Nanobody swaps on a strand-rich face of a DUF402 domain protein

What does the binder cover? It lies across a face of the DUF402 domain-containing protein from Mycobacterium paragordonae, made mostly of strands, with the flexible start of the chain at one side. The binder is a nanobody, a single antibody domain that makes contact mainly through three loops. All structures and all changes in binding here are computed, not measured.

Target sequence: MRAVDEYVVHPWGLYLARPTPGREQFHYLESWLLPSLGLRATVFHFNPGHERNHDFYLDIGEYTSGRTVWRSEDHYLDIEVRTGGGADLADVDELLDAVHQGLLSQDVAELAIRRAVTAIDGLARNGYDLAAWLTGKGMTLGWHASGAKTIPSQ
Starting binder, the first template: QVQLQESGGGLVQAGGSLRLSCAASGTISSNNSMGWYRQAPGKERELVASISSSGRANYADSVKGRFTISRDNAKNTVYLQMNSLKPEDTAVYYCAVLFEDDETGDEIFIYWGQGTQVTVSS

What chemistry does that face offer? The target's Asp5 and Glu6 are acidic, its Arg2 and Arg71 are basic, and Tyr7, Val9, Leu14, Leu16 and Leu33 supply greasy surface. The exposed backbone of Thr68, Trp70 and Ser72 can pair with a binder strand. Residues are counted straight along each chain, not by an antibody scheme. Each variant is compared with the current template, the best design so far.

1. If Gly35Arg, Asp106Glu and Ile108Ser went into the binder together, would the complex with the target be more or less stable? Much less stable, by prediction, so the template stays. Ile108, in the third loop, packs on the target's Leu14, Leu16 and Leu33 and pairs backbone to backbone with Trp70. Asp106 pairs the same way with Ser72, and the backbone of Gly35, in the first loop, bonds to Tyr7. The variant's pose is too uncertain to read new contacts. Small, polar serine probably suits the leucines poorly, but the three swaps are not separated.

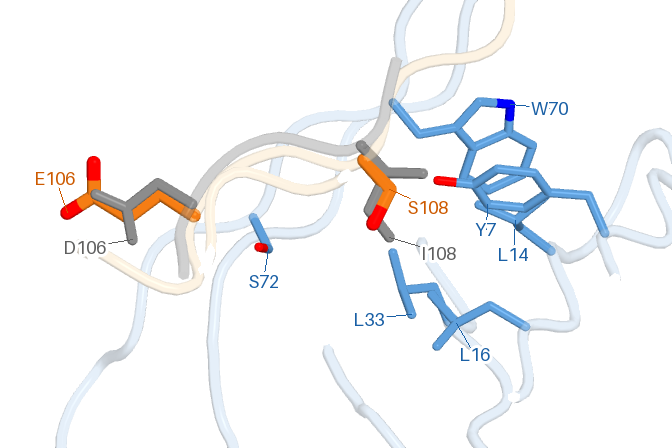
Ile108Ser and Asp106Glu, with the old side chains gray, the new ones orange, and the target's Tyr7, Leu14, Leu16, Leu33, Trp70 and Ser72 blue. Only one of the repeated predictions is pictured each time, with dashes for its possible hydrogen bonds; the text goes by what most predictions agree on, which may be fewer bonds.

2. I'm tempted to drop the variant with Arg56His, Asn58Leu and Thr104Asp from the panel. Would that mean missing a better binder? Yes, keep it; it is predicted to bind better, and it becomes the template. In the second loop, Arg56 forms salt bridges with the target's Asp5 and Glu6 and touches His144; His56 instead packs on both acids and bonds to the backbone of Asp5. Leu58 packs on Glu6, where Asn58 has a hydrogen bond. Asp104, in the third loop, gains a backbone bond to Arg2, whose positive charge may welcome an acid. The whole pose shifts, so no single swap earns the credit.

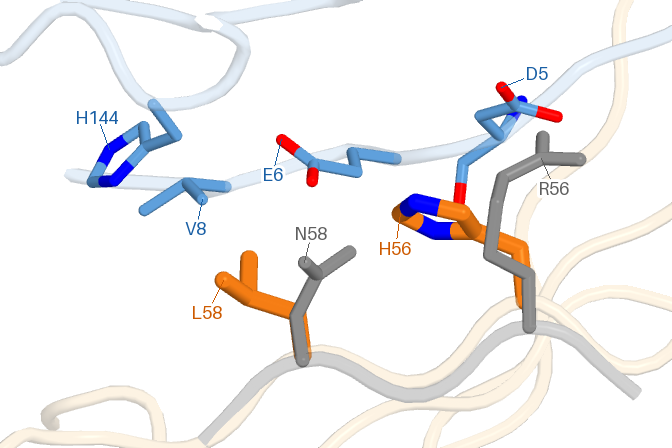
Arg56His and Asn58Leu, with the old binder laid onto the new pose, beside the target's Asp5, Glu6, Val8 and His144.

3. Is binding to the target enhanced by the variant with Ser50Tyr, Phe99His and Gly105Leu? No, it is strongly diminished in the prediction, and the template is kept. Ser50, at the second loop, and Phe99, in the third, only brush the target's Tyr7, while Gly105 just reaches Arg2. None of the replacements can be placed with confidence. Tyrosine and leucine are far bulkier than serine and glycine, so crowding is a plausible cause, though which swap does the harm is unknown.

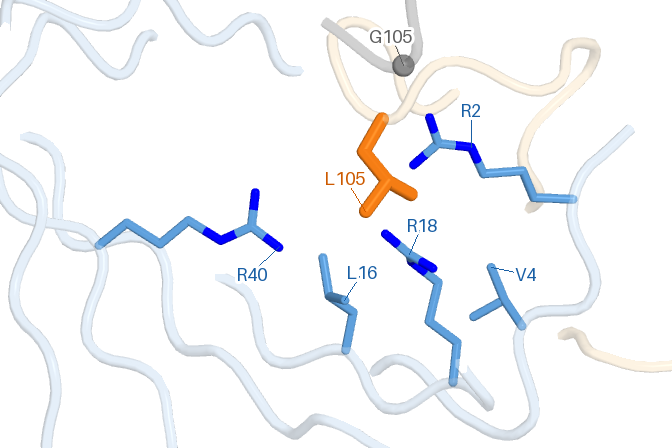
Gly105Leu, with the target's Arg2, Val4, Leu16, Arg18 and Arg40 drawn.

4. Give a verdict on Leu98Ile, Phe99Trp and Asp106Asn, all in the third loop: tighter, looser, or same binding? About the same, as modelled, and the template is not replaced. Ile98 packs on the target's Tyr7 as Leu98 does, and Trp99 grazes that tyrosine much as Phe99 does. Asn106 keeps the backbone pairing with Ser72. The likely reason is that the swaps leave these main contacts in place.

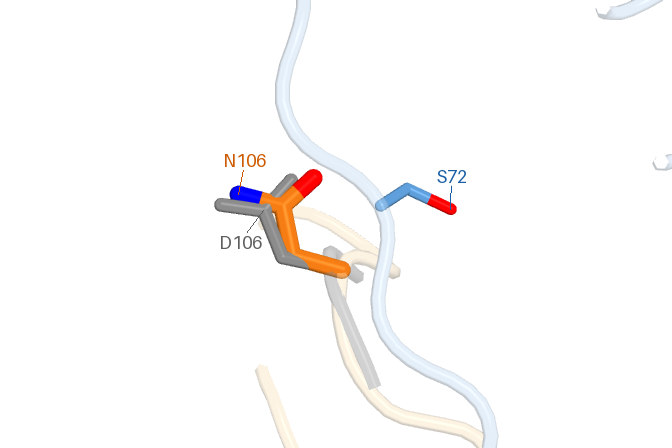
Asp106Asn, next to the target's Ser72.

5. If Asn31Asp and Asp104Ile went into the binder, would the complex with the target be more or less stable? Far less stable, the model suggests, so neither swap is carried forward. Asn31, in the first loop, lies close to the target's first four residues; Asp31 comes near only Ala3. Ile104 gives up the backbone bond to Arg2 and packs on the target's Leu29 and Phe44 instead. The pose moves, and the binder's Leu47, in the framework, no longer packs on Val8. Losing an acid near Arg2 may hurt, but the swaps come as a pair.

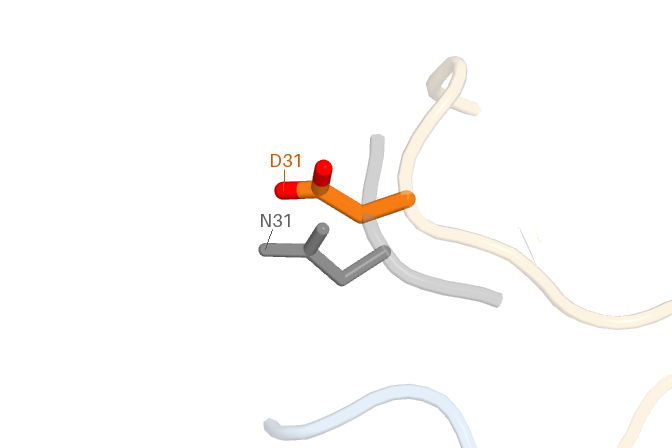
Asn31Asp, with the old binder laid onto the new pose; no target residue is close enough to be drawn.

6. I'm tempted to drop the variant with Leu58Tyr, Asp102Leu and Ile108Val. Would that mean missing a better binder? No, drop it; binding is predicted to decline sharply, and the template stands. Leu58 packs on the target's Glu6, Asp102 has no lasting contact, and Ile108 packs on Tyr7 and Leu14 while pairing with the backbone of Trp70. No trustworthy new contacts emerge. Valine is greasy but smaller than isoleucine, so it may fill the space by Leu14 less well; the other two swaps could equally be to blame.

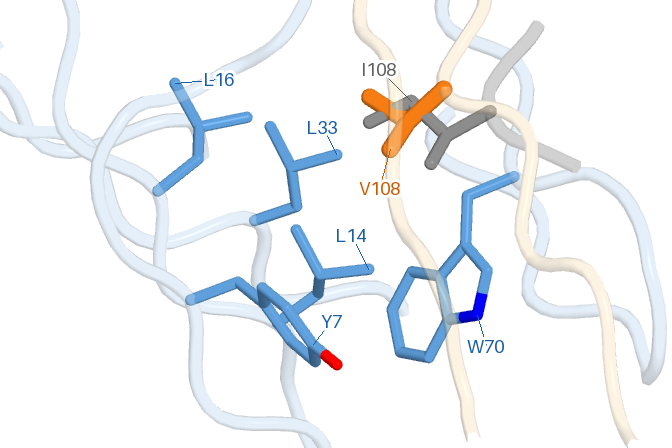
Ile108Val, with the target's Tyr7, Leu14, Leu16, Leu33 and Trp70.

7. Is binding to the target enhanced by the variant with Phe99Arg and Asp106Leu? No, it is essentially unaltered by prediction, so the template does not change. Arg99 still makes only slight contact with the target's Tyr7, and Leu106 retains the backbone pairing with Ser72. Elsewhere, His56 gains a hydrogen bond to Glu6 but stops packing on Asp5. Position 106 seems to work mainly through its backbone, which would explain why a greasy side chain is tolerated there.

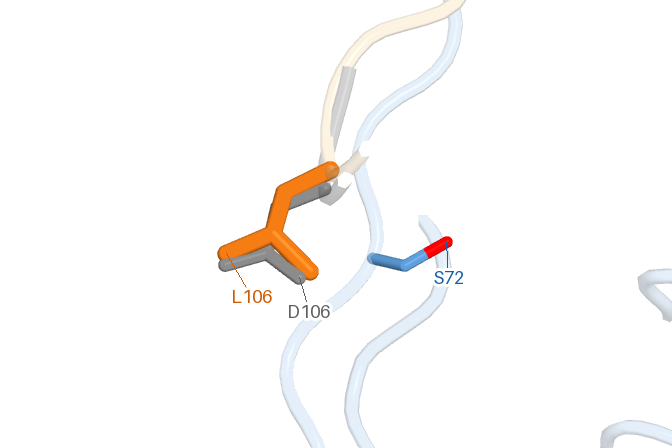
Asp106Leu, beside the target's Ser72.

8. Give a verdict on Ile110Pro: tighter, looser, or same binding? Much looser, in the computed ranking, and the template keeps Ile110. This third-loop residue packs on the target's Val9, Thr68 and Trp70 and pairs backbone to backbone with Thr68. With Pro110 the pose becomes unreliable. Proline has a rigid ring and no backbone N-H, so it probably fits badly where strands pair. As the only swap, it carries the whole loss.

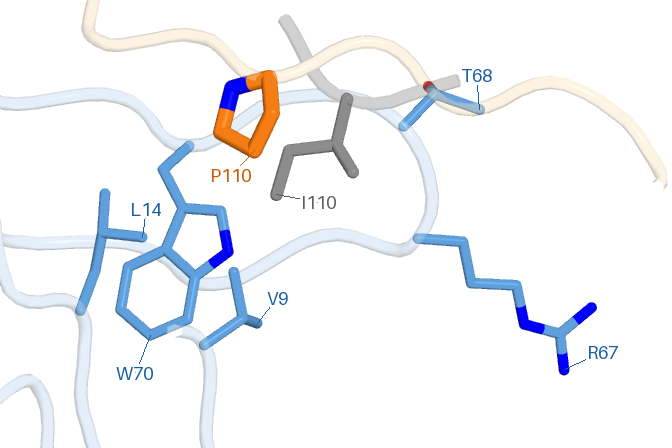
Ile110Pro, with the target's Val9, Leu14, Arg67, Thr68 and Trp70 shown.

9. If Ile110Leu went into the binder, would the complex with the target be more or less stable? More stable, by prediction, and Leu110 joins the template. Leu110 still packs on the target's Val9 and still pairs with the backbone of Thr68. It gives up side-chain packing on Thr68 and Trp70, while its neighbor Tyr111 now packs on Thr68. The swap stands alone, so the gain is its own, but these contacts do not clearly explain it.

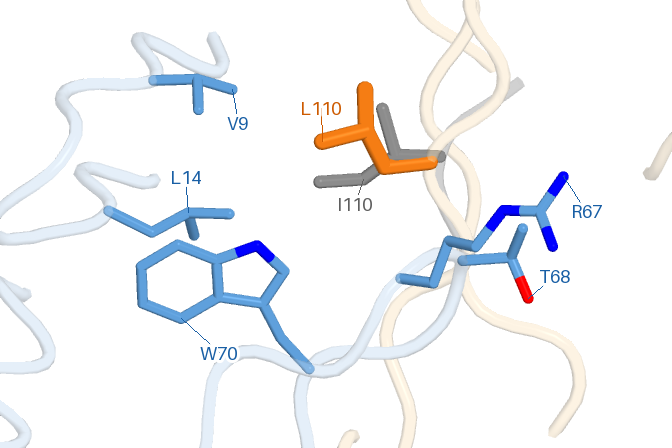
Ile110Leu, with the target's Val9, Leu14, Arg67, Thr68 and Trp70.

10. I'm tempted to drop the variant with Glu103Leu and Ile108Phe. Would that mean missing a better binder? No, drop it; binding is expected to fall steeply, and the template remains. Phe108 packs on the target's Leu14, Leu16, Leu33 and Trp70 and keeps its backbone pairing, a wider reach than Ile108 has. Leu103 loses a faint contact with Arg2, and Glu100 loses its hydrogen bond to Tyr7. More greasy contact does not rescue the design; a large ring may strain the fit, though Glu103Leu may share the blame.

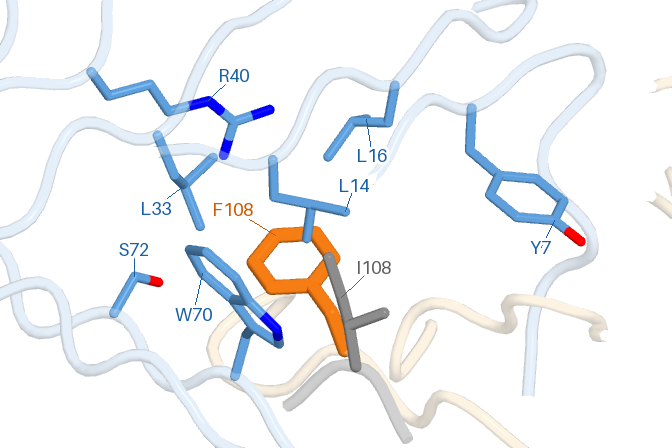
Ile108Phe, among the target's Tyr7, Leu14, Leu16, Leu33, Arg40, Trp70 and Ser72.

11. Is binding to the target enhanced by the Ser52Leu variant? No, it is greatly diminished in the model, so Ser52 stays in the template. Ser52, in the second loop, packs on the target's Asp5. Leu52 reaches Val4 as well, yet His56 no longer packs on Asp5. A bulky, greasy side chain is probably a poor neighbor for that acid, and here no other swap can be blamed.

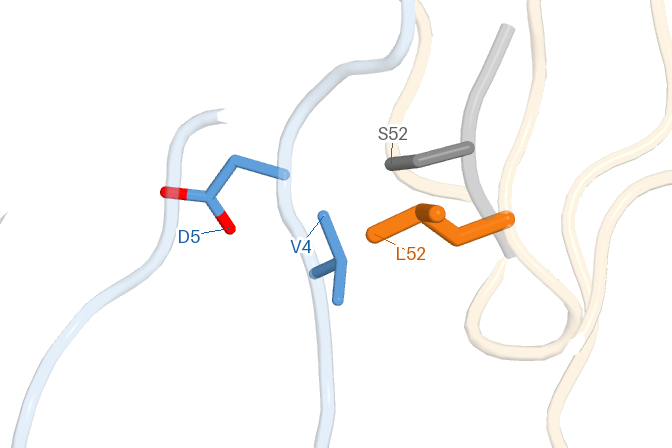
Ser52Leu, with the target's Val4 and Asp5.

12. Give a verdict on Leu58Asp with Leu110Phe: tighter, looser, or same binding? Far looser, as predicted, and the template keeps both leucines. Leu58 packs on the target's Glu6 and His144; Leu110 packs on Val9 and pairs with the backbone of Thr68. The new pose is too doubtful to interpret. Asp58 would put a negative charge near Glu6, a likely source of repulsion, but the part played by Phe110 cannot be separated.

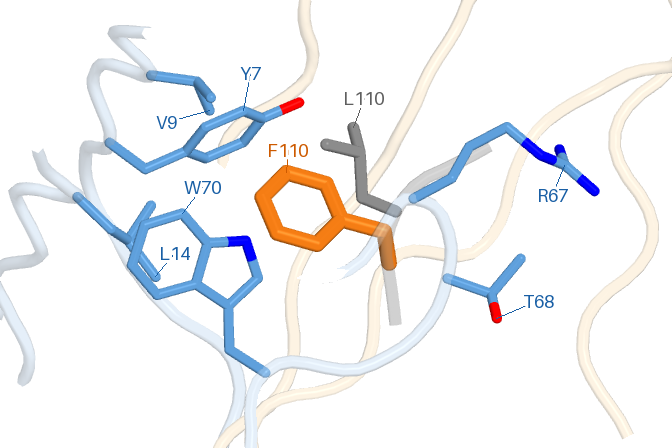
Leu110Phe, with the target's Tyr7, Val9, Leu14, Arg67, Thr68 and Trp70.

13. If Ser50Thr went into the binder, would the complex with the target be more or less stable? Less stable, the prediction says, so Ser50 is retained. Both side chains make only a glancing contact with the target's Tyr7, so the contacts themselves do not account for the loss. Threonine is slightly larger than serine, and tight space is one possible reason.

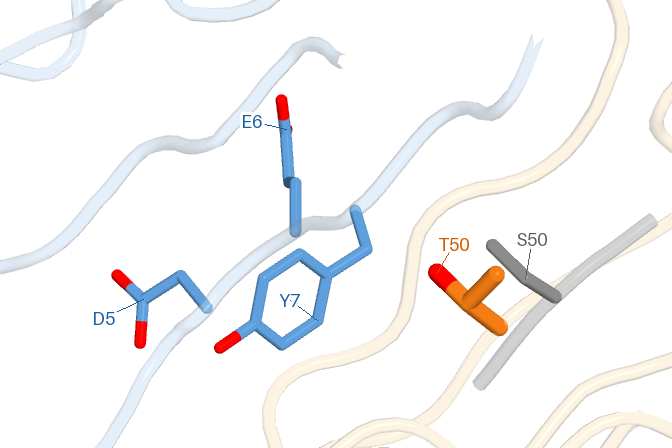
Ser50Thr, near the target's Asp5, Glu6 and Tyr7.

14. I'm tempted to drop the variant with Ser33Val and Ala57Thr. Would that mean missing a better binder? Yes, keep it; it is predicted to bind far better, and both swaps enter the template. Ser33, in the first loop, packs only on the target's Tyr7, whereas Val33 packs on Val4, Glu6 and Tyr7. Position 57, in the second loop, has no steady contact before or after. Greasy valine plausibly suits Val4 and Tyr7, so the contacts point toward position 33, but neither swap is tried alone.

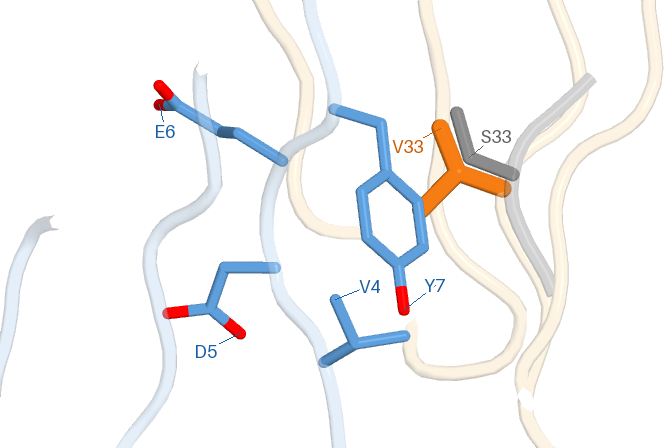
Ser33Val, with the target's Val4, Asp5, Glu6 and Tyr7.

15. Is binding to the target enhanced by the variant with Ser52His and Glu103Tyr? No, it is heavily diminished by prediction, and the template holds. His52 packs on the target's Asp5 and Val4, but Val33 loses its packing on Val4 and Glu6, and Asn31 loses Arg2. Tyr103 trades slight contact with Met1 and Arg2 for slight contact with Arg18. The larger side chain at 52 may crowd the neighboring first loop, although Tyr103 could contribute.

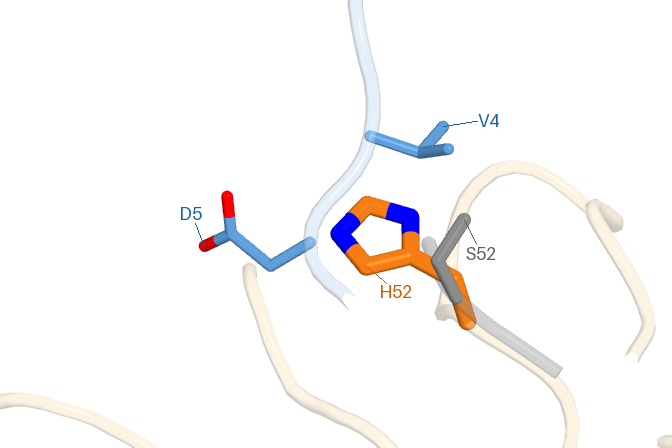
Ser52His, with the target's Val4 and Asp5.

16. Give a verdict on Asn31Ile with Val33Thr: tighter, looser, or same binding? Much looser, in the computed comparison, so the template is unchanged. Asn31 packs on the target's Arg2, while Ile31 has no steady contact. Thr33 keeps Tyr7 but loses Val4 and Glu6. Threonine is close to valine in size but more polar, which may suit this greasy patch less; the effects of the two swaps cannot be told apart.

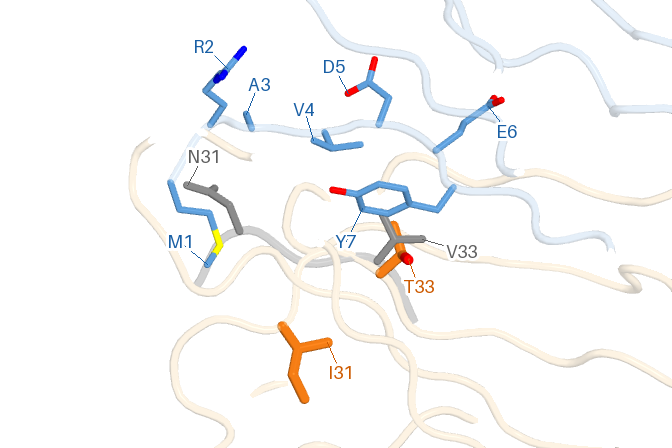
Val33Thr and Asn31Ile, with the target's Met1, Arg2, Ala3, Val4, Asp5, Glu6 and Tyr7.

Which design finishes as the best? It is the template carrying Ser33Val, Arg56His, Ala57Thr, Asn58Leu, Thr104Asp and Ile110Leu, predicted to bind far better than the starting binder.

Final binder: QVQLQESGGGLVQAGGSLRLSCAASGTISSNNVMGWYRQAPGKERELVASISSSGHTLYADSVKGRFTISRDNAKNTVYLQMNSLKPEDTAVYYCAVLFEDDEDGDEIFLYWGQGTQVTVSS

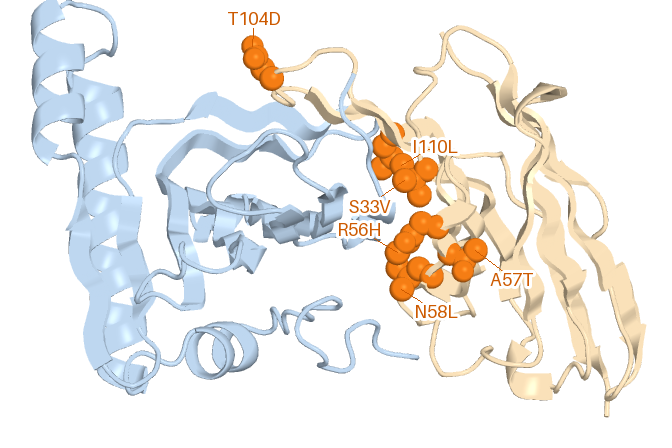
The whole final complex, target pale blue and binder pale orange, with the side chains that differ from the start as orange spheres.

What does this target want from a binder? The predictions favor a third loop that pairs its backbone with Thr68, Trp70 and Ser72. At position 110 they favor leucine over isoleucine and count clearly against proline. Position 108 does best with isoleucine: serine, valine and phenylalanine all appear in losing variants, though always with other swaps. Position 106 tolerates asparagine or leucine, its backbone pairing intact.

And the other loops? Position 33 appears to want a small greasy side chain against Val4 and Tyr7, though valine there is never tested alone. Ser50 and Ser52 are best left small: threonine at 50 and leucine at 52 each lose on their own. His56 and Leu58 sit well by Asp5 and Glu6, and an acid at 58 looks risky, though it is tried only alongside another swap. Acidic Glu100 and Glu107 form modelled salt bridges with Arg2 and Arg71, a sensible match of charge that is never tested by a swap. What do the predictions advise against? Bulk beside Asp5, proline in the pairing strand, and the assumption that more contacts must bring a better predicted result.